Engineer: A cysteine, the second of two in a row, sits in a loop at this site on alkylmercury lyase from Actinomycetes. The target sequence is: MNQDTDAGPHVQLLHVPDCPLLGRVRDTLAEALRRTPIQVVRVDEIEGNYPSPSLLIDGIDVITGEPPQQTACCRFDLPTPEQITTALDNATHIRASDPESE

The starting design, a 70-residue minibinder, is: PNPEEEDEYIRDLEIMYRWLKRRLKRVRKKGSPGKNEMSAEQLEANIRLFKEKIKELKAAKAARKKLKQN

Backbone model:
Amino acid sequence: MNQDTDAGPHVQLLHVPDCPLLGRVRDTLAEALRRTPIQVVRVDEIEGNYPSPSLLIDGIDVITGEPPQQTACCRFDLPTPEQITTALDNATHIRASDPESE
Amino acid sequence: PNPEEEDEYIRDLEIMYRWLKRRLKRVRKKGSPGKNEMSAEQLEANIRLFKEKIKELKAAKAARKKLKQN
């Protein structure tokens, strides 16, 4: 459980230095956000030893459904607007349906 | 699949492939990767994977084009 009081999902875009497809993923994210009423709280771009580019919603990769590996590599599986909107829906339902009860 | 989306996807992979090759040349010239950069071994592995994926996609596209012509 996270002590963060943010009301909506966090988006993180992970990448290696100078990743050439960062702009593509930014454009796809923008398209997905236009398709959904869900409002994200934060969008962070993080450079590091990650599969690149990776788009996470609440720490979960929208393609794999898992936390990111800590290894630098280039991906050819890029997120689609549909994968992003599905992940946003899932994150919102998780927040709403699991209200920190014991 | 949408032909325009397929063409864009192939171009994206070619961009990554060419970037990987340039990066490998740079890492070999420097002798080591910089902070958060892939090693020469990682770059070589990724180059092979991207080359094969692009070849596969182009072959599938070419096969589909021949079916339309026949």

How do they meet?

Analyst: The binder's first two helices and their connecting loop face target loops around Pro17 to Leu21 and Ala72 to Leu78, plus Arg24 on a target helix. That cysteine is Cys74. Every structure and outcome here is computed, not measured.

Engineer: Call the best design so far the template. Imagine a version that differs only by Leu20→Ile/Phe50→Asn. How does its affinity compare?

Analyst: Lower, by prediction. In the first helix, Ile20 still meets target Cys74 as leucine does. In the second, Phe50 covers target Cys74 and Phe76, while Asn50 reaches only Phe76. Losing the ring's nonpolar surface may be the cost, though the mutations aren't separated.

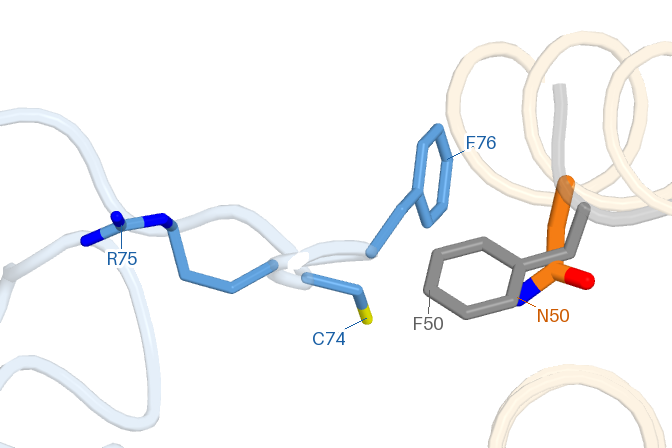
Phe50→Asn near target Cys74, Arg75 and Phe76, with the old side chain gray, the new one orange and target residues blue. In every panel, a dashed line is a polar contact in that particular model; the description keeps to bonds found in a majority of the models.

Engineer: Tell me whether Arg26→Gln affects binding.

Analyst: It doesn't appear to in the predictions. Arg26, in the first helix, only grazes target Asp18, and glutamine makes no lasting contact, so this charge seems dispensable.

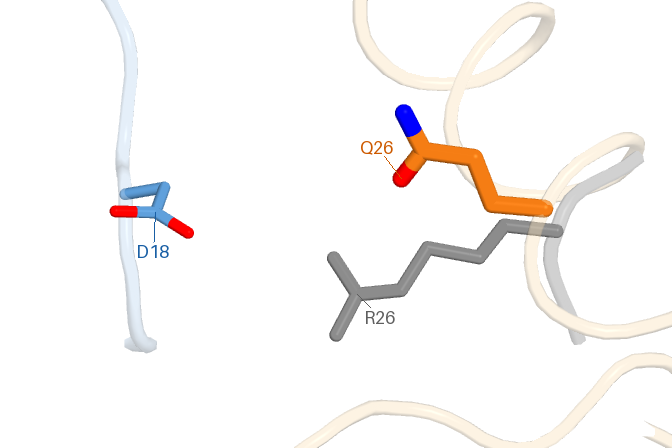
Arg26→Gln beside target Asp18.

Engineer: True or false: Asn2→Ser binds less tightly than the template.

Analyst: False; predicted binding is roughly equal. Neither side chain engages the target from this loop at the binder's N-terminus.

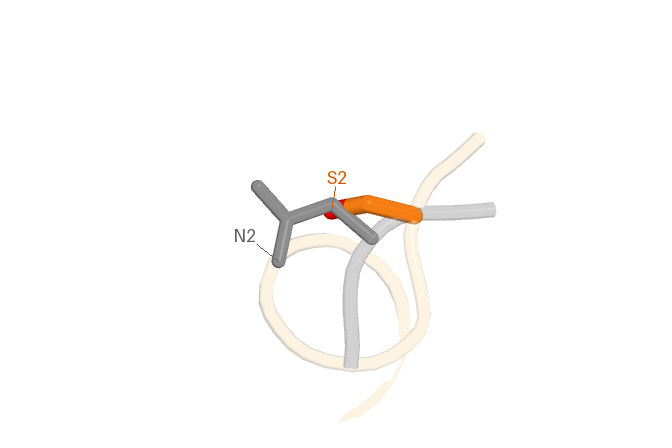
Asn2→Ser, with no target residue close enough to draw.

Engineer: How would Lys35→Glu/Glu37→Val compare?

Analyst: Its predicted affinity is about unchanged. Both sit in the connecting loop, and position 35 skims target Pro17 with either charge. Val37 settles against target Val16, Pro17 and Ala72, where glutamate only brushes Pro17. But binder Asn36 lets go of target Pro17 and Gly48, so gain and loss may cancel.

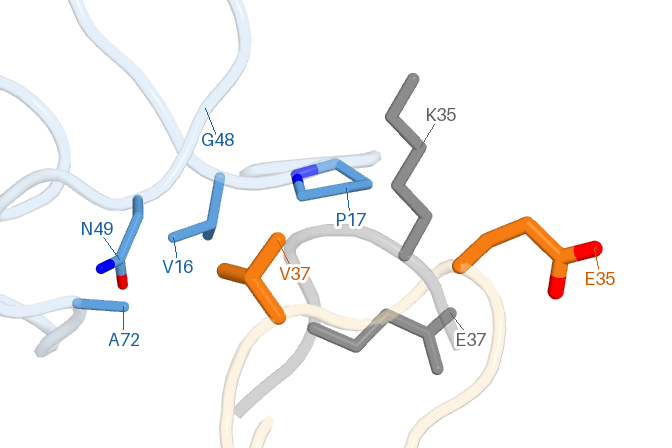
Lys35→Glu/Glu37→Val near target Val16, Pro17, Gly48, Asn49 and Ala72.

Engineer: Does Leu20→Lys affect binding?

Analyst: It seems to: modelled binding weakens. Leucine rests on target Cys74, whereas lysine finds no stable partner, and binder Met16 and Trp19 lose that cysteine too. A charge probably suits this nonpolar cluster poorly.

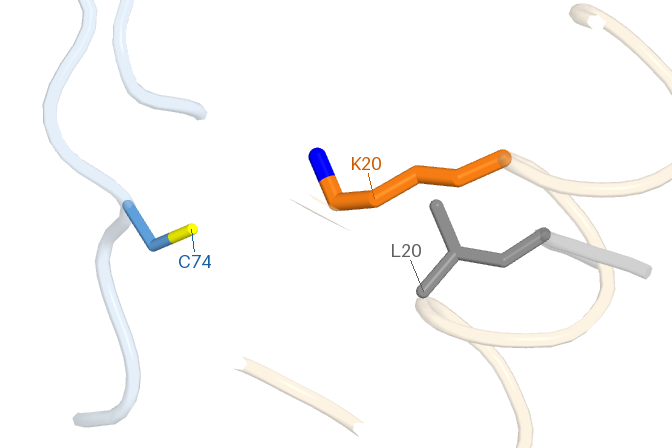
Leu20→Lys near target Cys74.

Engineer: True or false: Phe50→Gln/Lys53→Tyr binds less tightly.

Analyst: True, as predicted. Tyr53, in the second helix, lies against target Phe76 just as lysine does. Gln50 keeps Phe76 but gives up Cys74. That echoes Asn50 and points toward position 50, without isolating it.

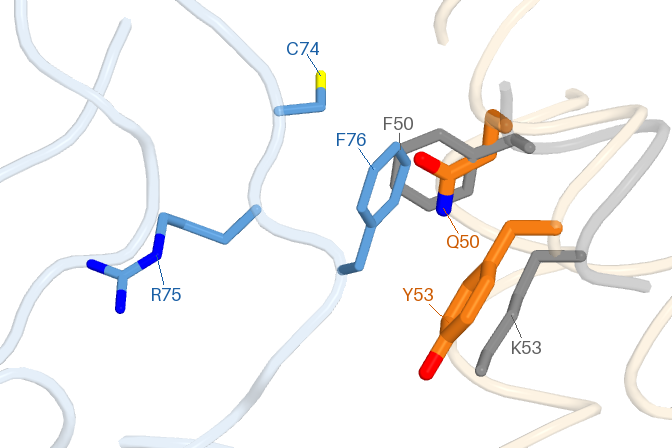
Phe50→Gln/Lys53→Tyr near target Cys74, Arg75 and Phe76.

Engineer: Imagine the template with Trp19→Gly/Arg23→Tyr. What happens to affinity?

Analyst: It is predicted to be far lower, with no reliable placement on the target. In the template's first helix, Trp19 lies across target Asp18, Pro20 and Cys74 and hydrogen-bonds to the Asp18 backbone. Arg23 forms a salt bridge with Asp18 and bonds to the Pro17 backbone. Glycine removes the ring and can loosen a helix, while tyrosine removes the charge. Either could be responsible.

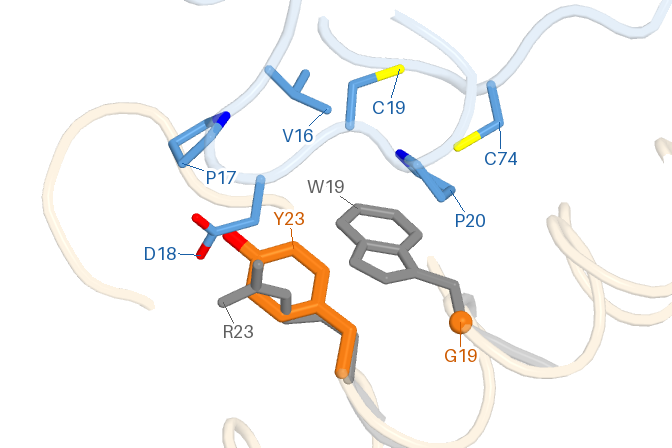
Trp19→Gly/Arg23→Tyr laid onto the template's pose, near target Val16 to Pro20 and Cys74.

Engineer: Tell me whether Leu20→Asp/Phe50→Tyr makes a difference.

Analyst: It seems to: predicted binding weakens sharply, and the binding arrangement is uncertain. Both original residues touch target Cys74. Burying a carboxylate there would plausibly be costly, but the tyrosine's hydroxyl could contribute too.

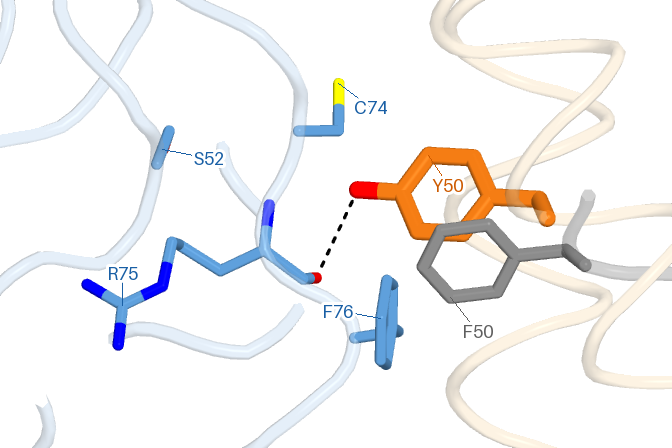
Phe50→Tyr near target Ser52, Cys74, Arg75 and Phe76.

Engineer: True or false: Asp12→Asn binds less tightly.

Analyst: False; it is predicted to bind more tightly and becomes the template. Asp12, in the first helix, touches target Leu21, Arg24 and Leu78 and forms a salt bridge with Arg24. Asn12 keeps Leu21 and hydrogen-bonds to Arg24 instead. A neutral amide may be easier to bury beside leucine, but contacts come and go elsewhere, leaving the cause unclear.

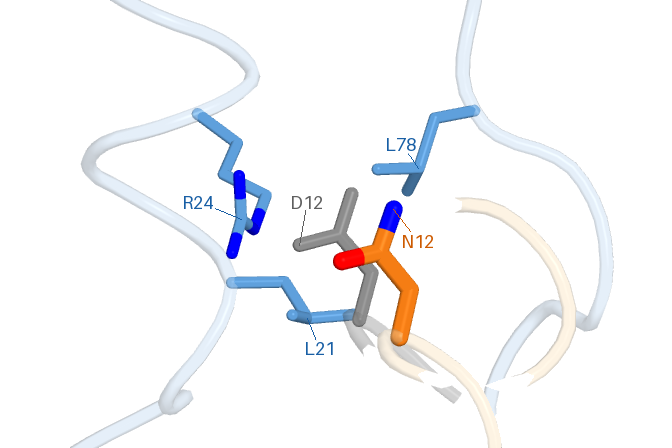
Asp12→Asn near target Leu21, Arg24 and Leu78.

Engineer: How does Asn46→His/Phe50→Asp compare with this new template?

Analyst: Its computed affinity is much lower. Asn46, in the second helix, hydrogen-bonds to the backbone of target Ala72 and Cys74; histidine keeps only the contact with Cys73. Asp50 hardly reaches Cys74 and loses Phe76, as does binder Leu49. Polar anchoring and nonpolar cover go together, and both losses probably matter.

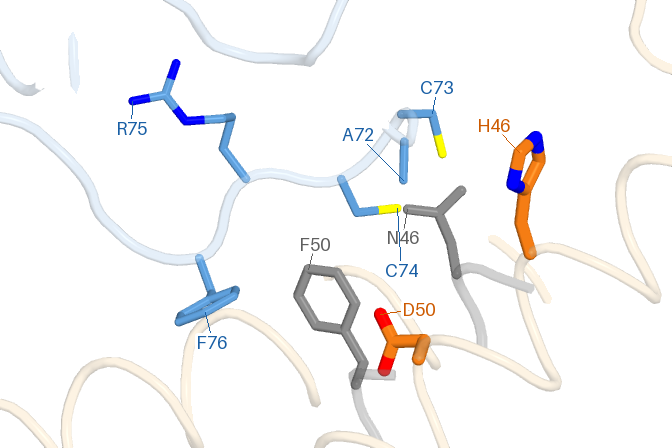
Asn46→His/Phe50→Asp along target Ala72 to Phe76.

Engineer: Does Leu13→Asn/Met16→Thr affect binding?

Analyst: It seems to: predicted binding improves, and this becomes the template. In the first helix, Leu13 simply leans on target Phe76, while Asn13 hydrogen-bonds to its backbone. Met16 spans target Pro20, Leu21 and Cys74. The smaller Thr16 touches only Cys74, yet binder Trp19 and Leu20 regain contact with that cysteine. The new bond or a closer fit could explain the gain.

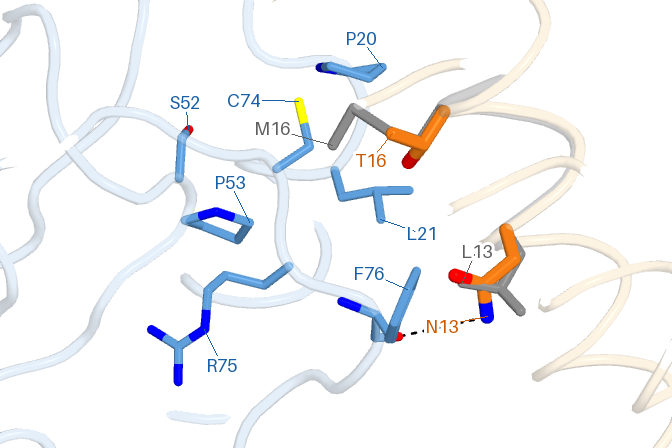
Leu13→Asn/Met16→Thr near target Pro20, Leu21, Cys74 and Phe76.

Engineer: True or false: Gln42→Lys/Asn46→Gln binds less tightly.

Analyst: False; modelled binding is tighter, so both mutations join the template. Position 42, in the second helix, stays peripheral, shifting from target Asn49 and Ala72 toward Thr71, Ala72 and Cys73. Gln46 preserves the asparagine's contact with Cys73 and its bond to the Cys74 backbone. Binder Asn13 also nestles against Phe76, but these small changes don't clearly explain the improvement.

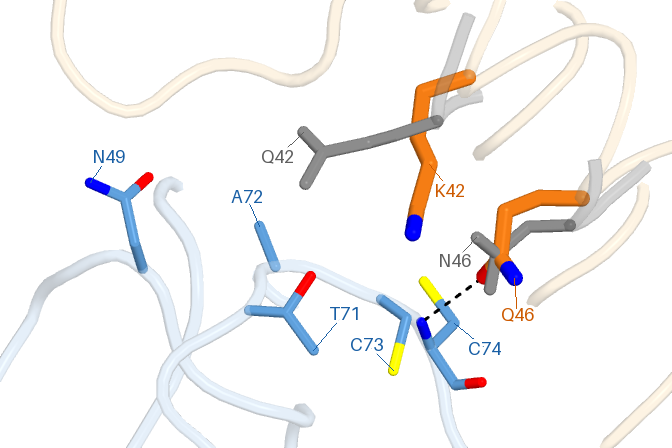
Gln42→Lys/Asn46→Gln near target Asn49 and Thr71 to Cys74.

Engineer: Imagine only Leu20→Tyr differs. How does affinity compare?

Analyst: It is far lower in the predictions, with no trustworthy pose. Leucine fits against target Cys74, and a bulky ring with a hydroxyl probably cannot. Taken with lysine, this suggests the position wants a moderately sized nonpolar side chain.

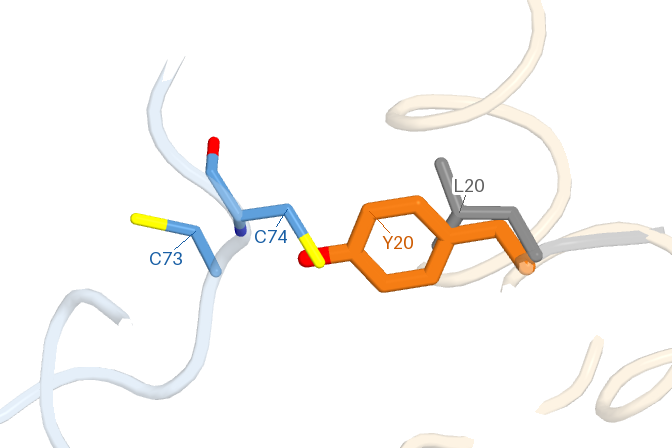
Leu20→Tyr laid onto the template's pose, near target Cys73 and Cys74.

Engineer: Tell me whether Asn36→Val affects binding.

Analyst: Not appreciably, by prediction. Valine keeps this loop position's contact with target Pro17 but drops Gly48, and binder Arg23 loses its bond to the Pro17 backbone. Neither loss seems decisive.

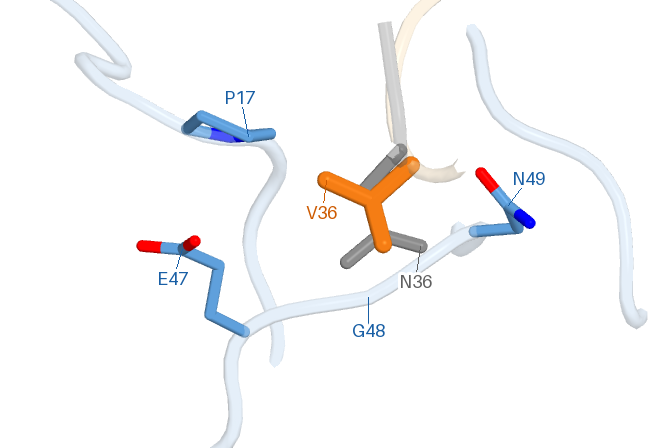
Asn36→Val near target Pro17, Glu47, Gly48 and Asn49.

Engineer: True or false: Phe50→Met binds less tightly.

Analyst: True, predicted binding is weaker. Phe50 here spans target Cys74, Arg75 and Phe76, while methionine holds only Phe76. A new hydrogen bond from binder Lys42 to target Thr71 doesn't compensate. This mutation stands alone, so being nonpolar seems insufficient; the broad, flat ring probably matters.

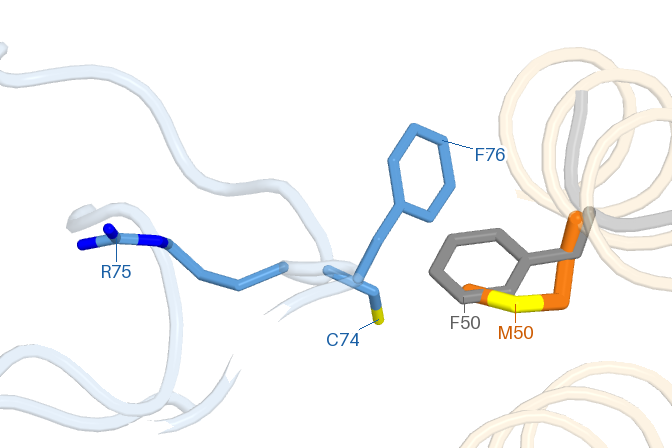
Phe50→Met near target Cys74, Arg75 and Phe76.

Engineer: How would Gln46→His/Leu49→Met compare?

Analyst: Lower predicted affinity. His46 keeps target Cys73 and the bond to the Cys74 backbone, and also presses against Cys74. Met49, in the same helix, meets target Phe76 more fully than leucine. Binder Leu20 loses Cys74, which might offset those gains, but the contacts don't settle it.

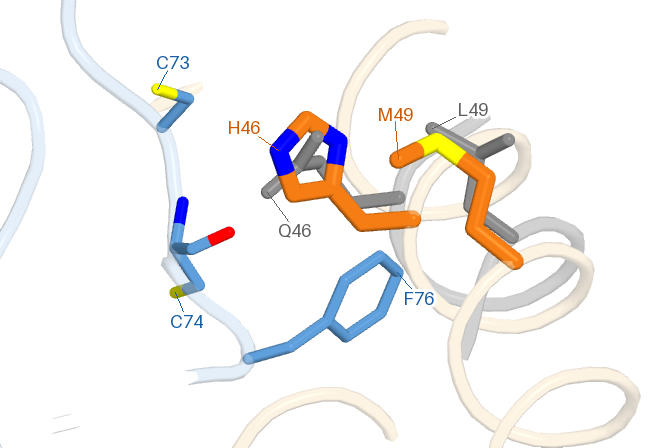
Gln46→His/Leu49→Met near target Cys73, Cys74 and Phe76.

Engineer: Which design comes out best overall?

Analyst: The one carrying Asp12→Asn/Leu13→Asn/Met16→Thr/Gln42→Lys/Asn46→Gln. It is predicted to bind far better than the start, with a confidently modelled interface. Its sequence is: PNPEEEDEYIRNNEITYRWLKRRLKRVRKKGSPGKNEMSAEKLEAQIRLFKEKIKELKAAKAARKKLKQN

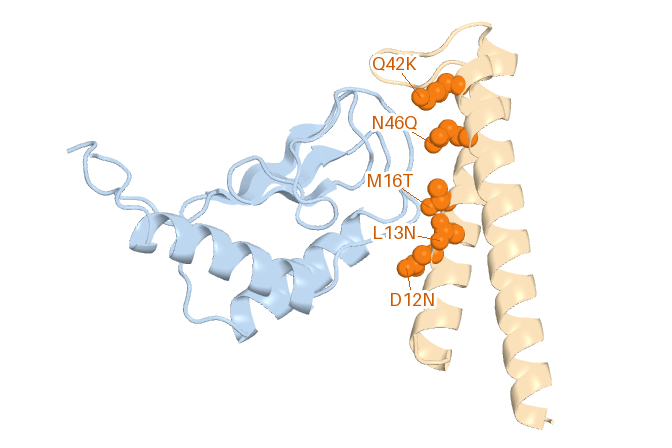
The final complex, with the target pale blue, the binder pale orange and side chains that differ from the start as orange spheres.

Engineer: So what does this target want from a binder?

Analyst: The predictions favor close-fitting cover around target Cys74 and Phe76. The clearest cases are a compact nonpolar leucine at binder position 20 and a phenylalanine ring at 50. They also favor keeping Trp19 and Arg23 against the target's Asp18 loop, though those are only assessed together.

Around that core, they favor neutral polar side chains: Asn12 beside target Leu21, Asn13 and Gln46 bonding to the backbone of target Phe76 and Cys74, and a small Thr16. Of these, only Asn12 earns credit alone. In the final model, binder Glu8 supplies the salt bridge to target Arg24.

Avoid charge or extra bulk at position 20, and avoid giving up the ring at 50. Both designs with histidine at 46 fare worse, though each carries another mutation. Binder positions 2, 26 and 35 to 37 tolerate the changes tried, with no predicted gain.